# Shaping a minibinder for the small subunit of nitrite reductase

The target was the small subunit of a bacterial NADH-dependent nitrite reductase, or possibly one domain of it. The site was built around β-strands rich in nonpolar side chains, bordered by loops and short helical segments.

Target sequence: MTAVLEPTWVNVCALRMLPPEHGVAVLLPSGEQIAVFRTQDDELFALDNLDPVSGAAVLSRGIVGDRAGRPVVSSPMHKQAFDLRTGRCLDDPTIFVRAHPVRLVAETVQVGRP

Starting binder, 78 residues: GLSKYKEIESDLDEYFKGLFDDYEVAIVHYDEENKVAQVELYKDEDDKDEDSYMMAFQVEDEEDIDVEELIEKFLNLQ

Predicted starting complex, target first:
Amino acid sequence: MTAVLEPTWVNVCALRMLPPEHGVAVLLPSGEQIAVFRTQDDELFALDNLDPVSGAAVLSRGIVGDRAGRPVVSSPMHKQAFDLRTGRCLDDPTIFVRAHPVRLVAETVQVGRP
Amino acid sequence: GLSKYKEIESDLDEYFKGLFDDYEVAIVHYDEENKVAQVELYKDEDDKDEDSYMMAFQVEDEEDIDVEELIEKFLNLQ
Repeated sequence: MTAVLEPTWVNVCALRMLPPEHGVAVLLPSGEQIAVFRTQDDELFALDNLDPVSGAAVLSRGIVGDRAGRPVVSSPMHKQAFDLRTGRCLDDPTIFVRAHPVRLVAETVQVGRP
Repeated sequence: GLSKYKEIESDLDEYFKGLFDDYEVAIVHYDEENKVAQVELYKDEDDKDEDSYMMAFQVEDEEDIDVEELIEKFLNLQ
């Protein structure tokens, strides 16, 4: 019987500390950086913070918005938009960042790393 | 009920201000129960409603919190 492994949940911040349309960069103990975003509709998303186009860890500073109802974040470096659900770059489908599990427990935002 | 956050305010050195588009002040909210240091950077200590830059760190003990050291760790990771 194969057990499903649960992610290791890492605390990010209280939800009240993450305004809508903003991101926070969380530094994991592993050294990885994850950008966690809150949309205007109070959805939470998490992507790698590293912008693969520029090579800079800046996605949490990106502009949260939408393209035709699809939630996106636009990198501050070269305006590439990444789909917040999937991590795919909308302008070049061969480019992506990893998407990570995110949840709200009580009033604390958590991000998961398998 | 009130959360168990401790607030630590730190004026950033000129070196660090230049790294963050002239953010001048860091405020740390330390959640002892969850071992999280939430670092907010503000451009002006009198107008904290402006855009802020937020980072989060896992920190086991409050006495290990050194704001500029945390920022340096963040900036040195690729």

At the start, the binder's fourth strand paired with the backbone of target Ala25 and Leu27. Its neighbouring strands touched target Asn11, Cys13 and Met17, while its second helix rested against target Ala25 and Gln33.

All structures and binding effects here were predicted by a model, and experiments might show something different. In each round, a script made substitutions in the template, meaning the best design so far.

## The fourth strand and the surrounding loops

Round 1 tried S52L, and computed binding went up. Binder Ser52, in the loop leading into the fourth strand, had no lasting contact, whereas leucine grazed target His22. Binder Val36 also came to rest against target Val12. The larger, nonpolar side chain may have helped cover the rim of the site, though so light a touch was thin evidence. Leu52 entered the template.

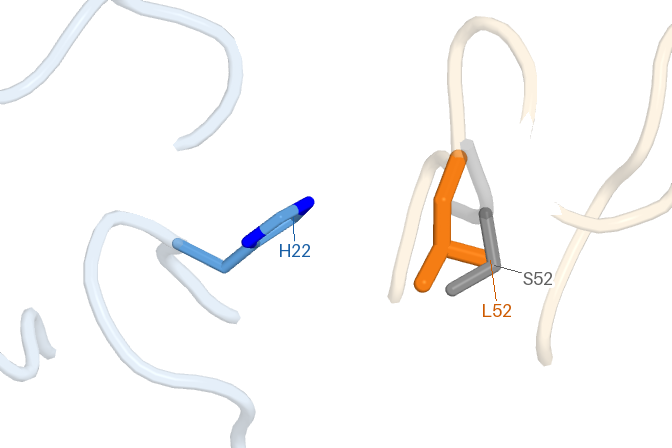
S52L beside target His22, with the old side chain in gray, the new one in orange and the target in blue. In every panel, a dashed line is a polar contact in that particular model; the text follows the consensus of the predictions, so the two can differ.

Round 2 brought M54H/M55E/Q58M/F74Y, and computed binding fell steeply. Binder Met54 had lain against target Pro19, His22 and Val24, with Met55 brushing target Val24 and Ala25. Binder Gln58 had hydrogen-bonded to target Asn11, and Phe74 had covered target Ala25. The variant could not be placed reliably. Putting polar groups beside this largely nonpolar strand was one plausible cause.

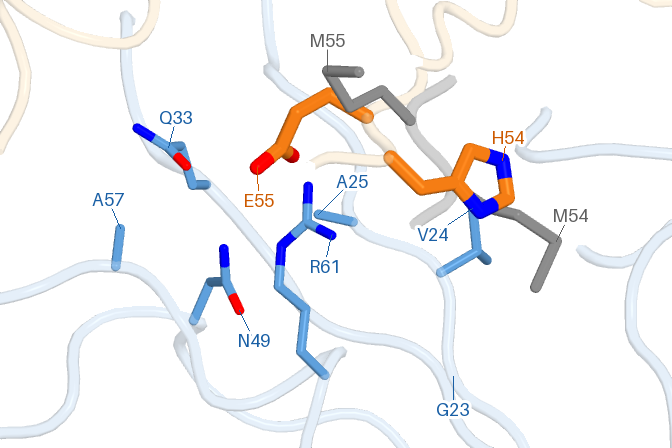
M54H and M55E, with target residues including Gly23, Val24 and Ala25.

With Y5F/Y23H/N34F/L52D in round 3, computed binding dropped sharply. In the template, binder Tyr5, Tyr23 and Asn34 had hydrogen-bonded to the target's Ala14 backbone, Arg61 and Thr108, respectively. Phenylalanine's side chain cannot make such bonds, and aspartate put a charge where leucine had been. No dependable complex emerged to show which change mattered.

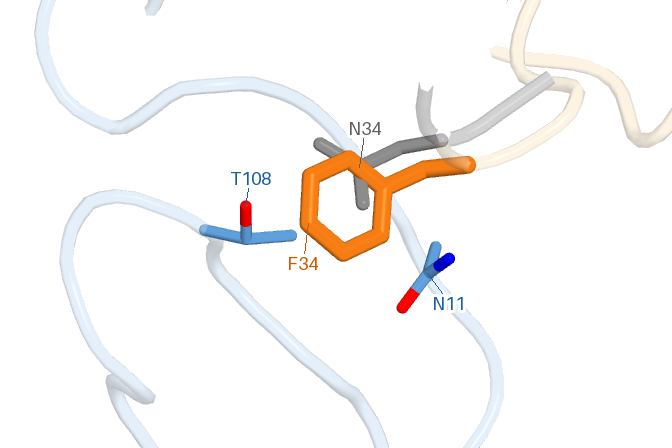
N34F with target Asn11 and Thr108.

Round 4, G1F/Y5E/A56L, sent computed binding far down. Binder Phe1 only brushed target Arg16, while Glu5 lost the tyrosine's hold on target Ala14, Arg16 and Met17. On the fourth strand, Leu56 kept the backbone pairing but exchanged alanine's contact with target Val12 for Cys13 and Val24. The binder shifted, perhaps through the missing tyrosine or the leucine's bulk.

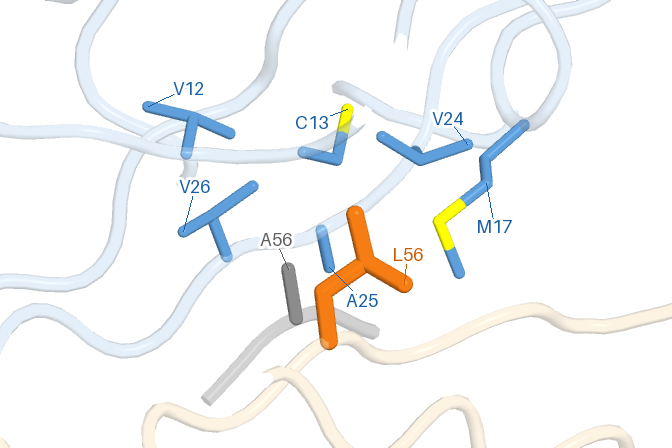
A56L among target Val12, Cys13, Val24 and Val26.

Round 5 combined K4R/D21E/A56V, and computed binding rose. Binder Val56 kept alanine's contacts with target Val12 and Val26 and added Val24, a natural setting for a compact, nonpolar residue that favors strands. Binder Glu21, one carbon longer than the unengaged aspartate, formed a salt bridge with target Arg61. Position 4 stayed out of steady contact, and binder Val36 and Gln58 lost some packing. Either the valine or the salt bridge could have accounted for the gain, and the whole set was kept.

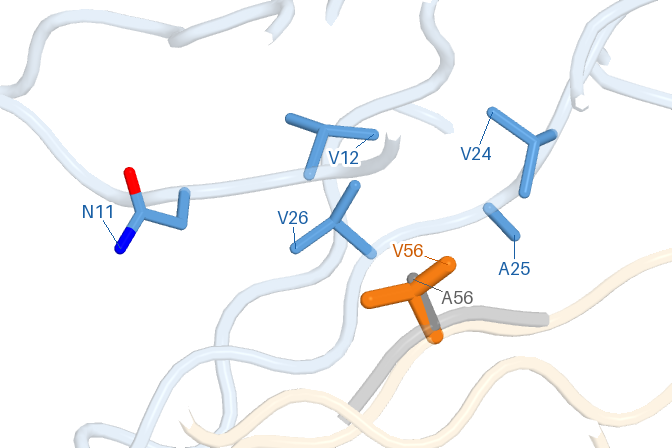
A56V among target Val12, Val24 and Val26.

## The third strand and its neighbours

After A37L/M55I/D61S in round 6, computed binding was much lower. Binder positions 37 and 61 had no stable target contact before or after, and Ile55 grazed only target Ala25, where methionine had also grazed Val24. Yet the binder moved, and its Tyr5 left target Ala14 and Met17. The substituted residues' own contacts did not explain so large a loss.

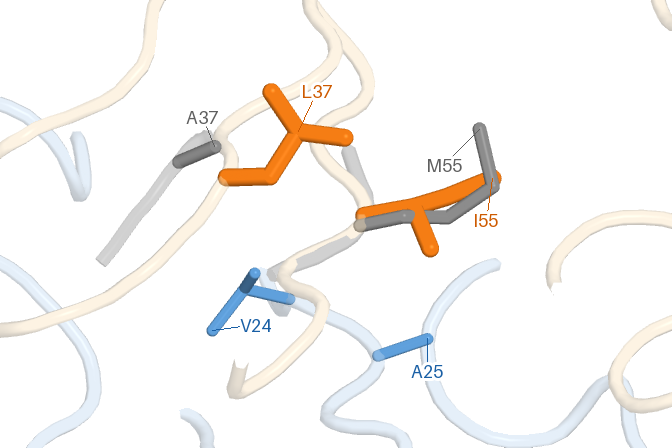
M55I and A37L with target Val24 and Ala25.

Round 7 introduced F20D/V36T/Q38L/Y53W, which raised computed binding. Binder Gln38 had hydrogen-bonded to the backbone of target Met17, and leucine instead packed against that residue, a reasonable match for nonpolar methionine. Binder Thr36 still touched target Asn11, Trp53 offered target Arg61 a broader aromatic face, and position 20 remained unengaged. Elsewhere, binder Tyr23 gained a hydrogen bond to Arg61, Met54 traded target His22 for Leu18, and Asn34 lost its bond to target Thr108. No substitution could be credited alone, and all passed into the template.

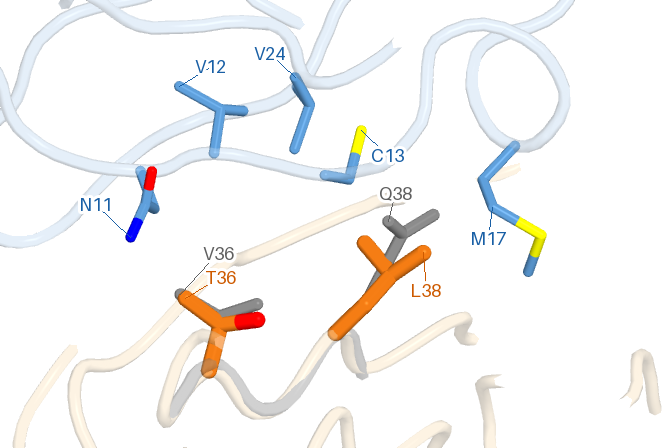
Q38L and V36T with target Asn11, Cys13 and Met17.

## The second helix and the edges of the site

In round 8, R4K/L52F/F74H lowered computed binding greatly. Binder Arg4 had by then found a hydrogen bond to target Thr108, which lysine lacked. Binder Phe52 reached target Pro19 as well as His22. On the second helix, the more polar His74 touched target Leu27 and Gln33 but left Ala25, which phenylalanine had covered. The binder settled differently, with its Tyr5 detached from target Ala14 and Met17.

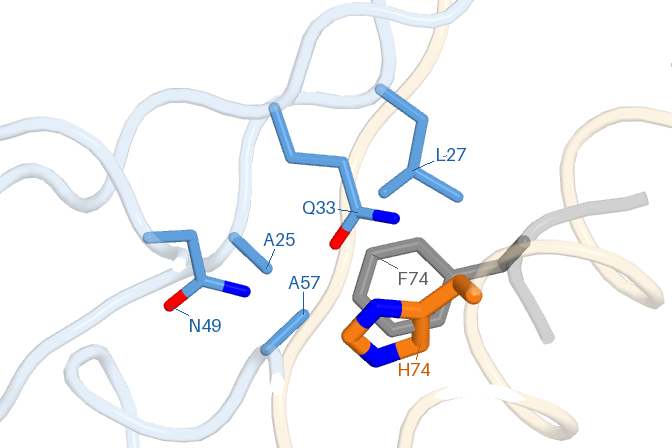
F74H beside target Ala25, Leu27 and Gln33.

Round 9 tested L2M/L52Y/K73L/F74I, and computed binding plunged. Binder Ile74 made none of phenylalanine's contacts, Tyr52 left target His22 to skim Arg61, and Met2 lost a faint touch on target Arg16. Binder Leu73 lay against target Leu27 as lysine had. The binder shifted and its Tyr5 again came loose, suggesting that the ring at 74 might help set the overall orientation.

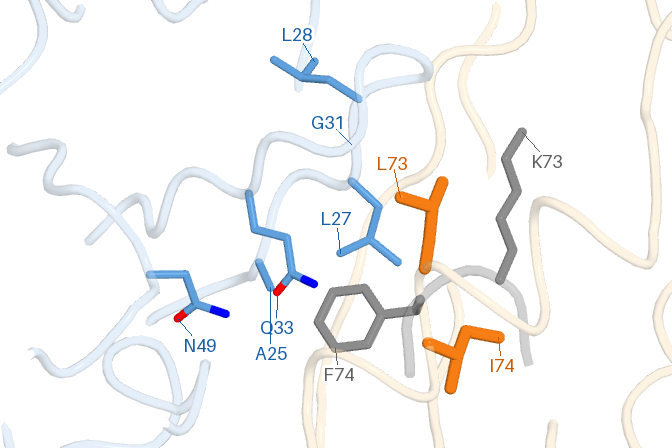
F74I and K73L with target Ala25, Leu27 and Gln33.

N34P/L52G/M54V/F74H followed in round 10, with a large fall in computed binding. The original side chains had met the target at Asn11, at His22, around Leu18, Pro19 and Val24, and at Ala25 and Gln33, respectively. Glycine and valine offered less nonpolar reach, and proline restricted a loop's backbone. These remained possible causes only, since the variant found no convincing position.

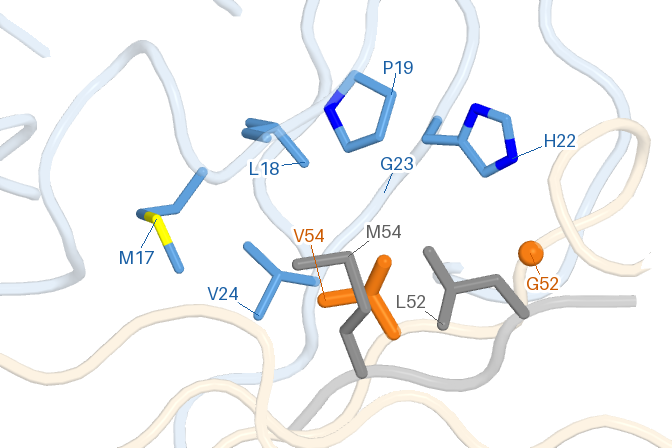
M54V and L52G laid onto the template's pose, near target Leu18, Pro19, His22 and Val24.

For round 11 the substitutions were L2Y/V56Y/F74S, and computed binding went down heavily. The modelled complex was too uncertain to read. Binder Leu2 had been marginal, but Val56 had nestled among target Val12, Val24 and Val26, where tyrosine was probably too large. Serine at 74 also removed the ring that had covered target Ala25.

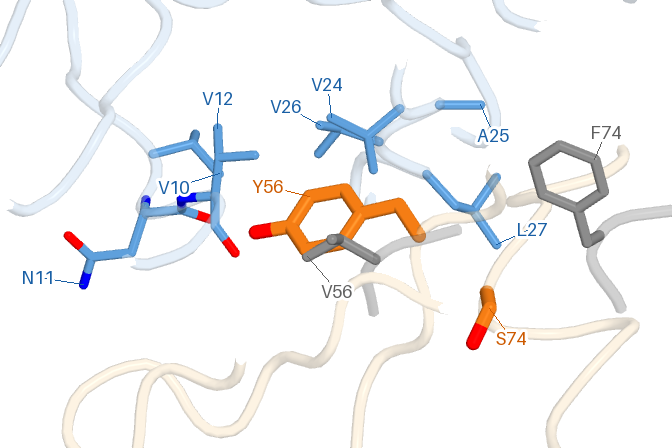
V56Y and F74S laid onto the template's pose, with target Val12, Val24, Ala25 and Val26.

## Along the paired strand and the adjoining helix

Round 12 made L2Y/D49T/W53E/V56I, and computed binding declined. Binder positions 2 and 49 lost light contacts with target Arg16 and His22. Binder Glu53 stayed against target Arg61 and added a salt bridge, while Ile56 touched the same target valines as Val56. The contacts gave no clear cause, though the charge pair may have been a poor trade for tryptophan's broad surface.

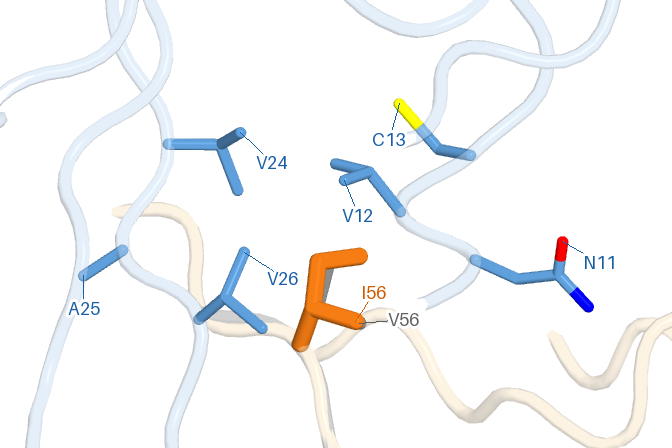
V56I with target Val12, Val24 and Val26.

Q58I stood alone in round 13, and computed binding went down. Binder Gln58, on the fourth strand, had hydrogen-bonded to the backbone of target Asn11. Isoleucine could not do so and leaned on target Pro29 instead. Other contacts rearranged, with binder Val56 losing target Val24 and Lys73 losing target Leu27. A polar link to the backbone appeared more useful here than added nonpolar packing.

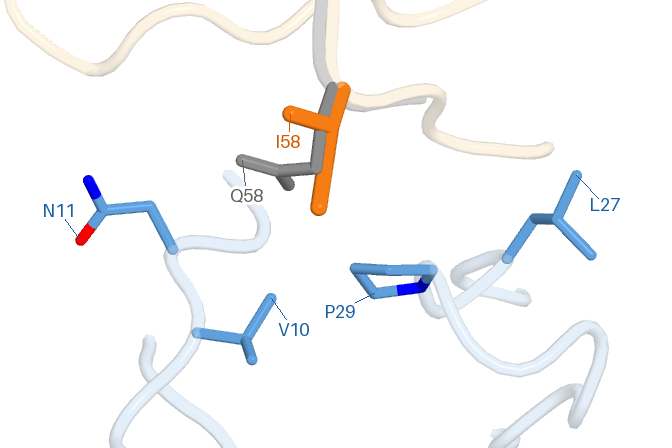
Q58I with target Val10, Asn11 and Pro29.

Round 14 changed only F74L, which reduced computed binding. Binder Leu74 kept the backbone hydrogen bond to target Gln33, but its packing moved from target Ala25 to Leu27. The binder shifted, and its Tyr5 lost target Ala14 and Met17. Because this happened with a single substitution, it suggested that phenylalanine's size and flat shape mattered beyond its nonpolar character.

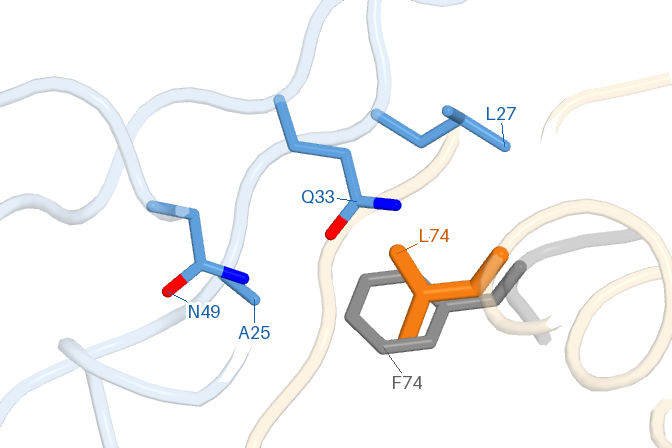
F74L beside target Ala25, Leu27 and Gln33.

Under L38M/Q58G/K73R/F74L in round 15, computed binding sank a long way. Binder Met38 added target Cys13 to its Met17 contact, and Arg73 stayed on target Leu27. However, Gly58 gave up the bond to target Asn11, Leu74 had no steady partner, and the binder moved. The loss exceeded that from F74L alone, plausibly because positions 58 and 74 were weakened together.

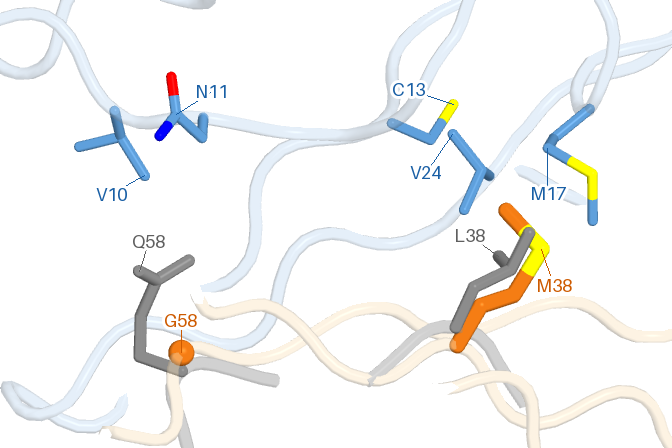
L38M and Q58G with target Asn11, Cys13 and Met17.

Round 16 applied E40P/M54E/F74L, and computed binding decreased. Binder Glu54 preserved the strand pairing and the contact with target Val24, but lost methionine's reach to Leu18 and Pro19, nonpolar partners ill suited to a carboxylate. Binder Pro40 lost a light touch on target Met17, Leu74 was unengaged, and Glu21 and Tyr23 released target Arg61. Since F74L was unfavorable alone, the cost of the other substitutions remained unclear.

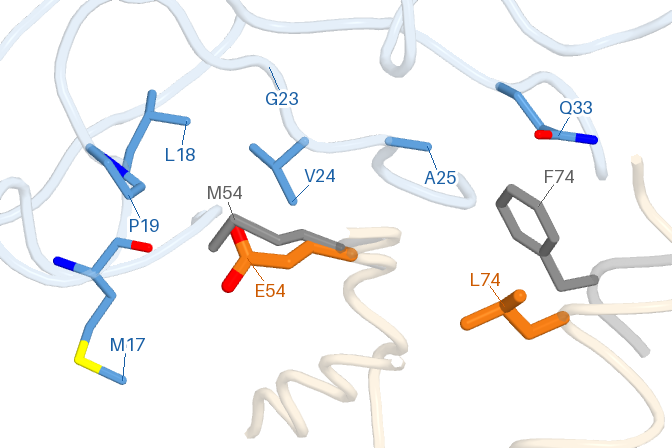
M54E and F74L with target Leu18, Pro19, Val24 and Gln33.

## The binder's N-terminus and the target's valine patch

Round 17, L2D/E33N/D61S, left computed binding essentially unchanged. Binder Asp2 brushed target Arg16 much as leucine had, forming no salt bridge despite its charge. The binder's loop positions 33 and 61 had no persistent contacts in either version, which fitted the neutral result. The template stayed as it was.

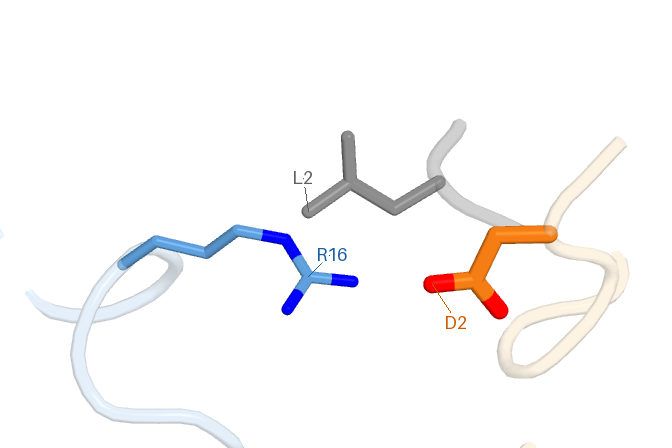
L2D near target Arg16, with the old binder laid onto the new pose.

With L2N/V56I/Q58M in round 18, computed binding fell. Binder Asn2 lost the faint contact with target Arg16, Ile56 added target Cys13, and Met58 lay against target Val10 and Pro29. As with isoleucine and glycine at 58, the hydrogen bond to target Asn11 disappeared, and the extra packing apparently did not compensate.

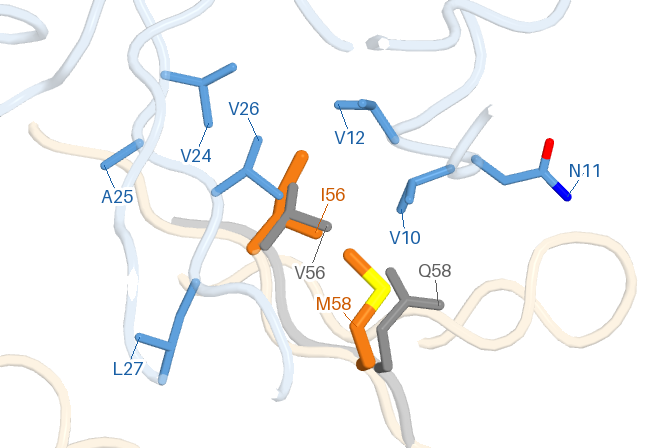
V56I and Q58M with target Val10, Asn11, Val12 and Val26.

Round 19 tried L52S/V56I/K73V, and computed binding dropped markedly. Binder Ser52 lost target His22, the short Val73 only skimmed target Leu27 where lysine had packed, and Met54 slipped off target Leu18. Binder Ile56 kept valine's partners. Undoing the leucine that had helped in round 1 probably contributed.

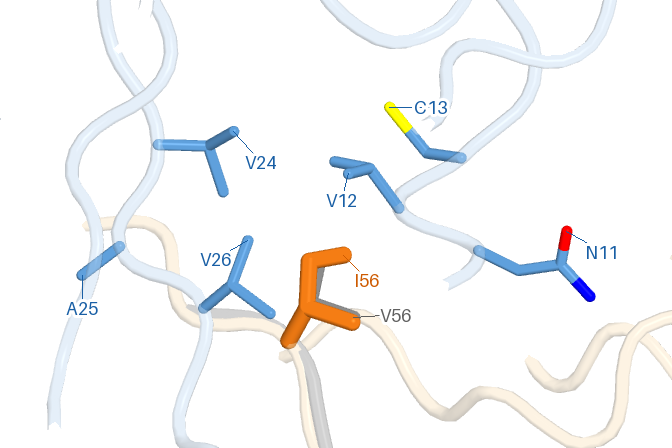
V56I amid target Val12, Cys13, Val24 and Val26.

## The whole interface

The best design was the template from round 7, which carried K4R/F20D/D21E/V36T/Q38L/S52L/Y53W/A56V. Its computed binding was far above that of the starting binder.

Final sequence: GLSRYKEIESDLDEYFKGLDEDYEVAIVHYDEENKTALVELYKDEDDKDEDLWMMVFQVEDEEDIDVEELIEKFLNLQ

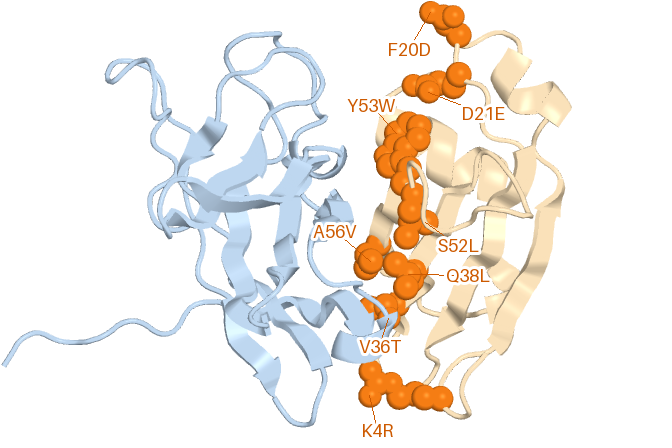
The final complex, with the target in pale blue, the binder in pale orange and side chains that differ from the start as orange spheres.

The predictions favored a binder whose positions 54 and 56 paired with the backbone of target Ala25 and Leu27. In the best design, flexible, nonpolar Met54 reached target Leu18, Pro19 and Val24, and compact Val56 sat among the target's valines. The clearest side-chain preferences came from single substitutions in the binder: leucine over serine at 52 beside target His22, hydrogen-bonding glutamine at 58 for the target's Asn11 backbone, and phenylalanine at 74 against target Ala25 and Gln33.

With less certainty, the predictions also favored binder Tyr5 and Leu38 around target Met17, and acidic Glu21, hydrogen-bonding Tyr23 and aromatic Trp53 around target Arg61. They disfavored every tested replacement of binder Gln58 or Phe74. Polar or shorter residues at 54 and anything larger than valine at 56 also looked best avoided, although these were only tried alongside other substitutions.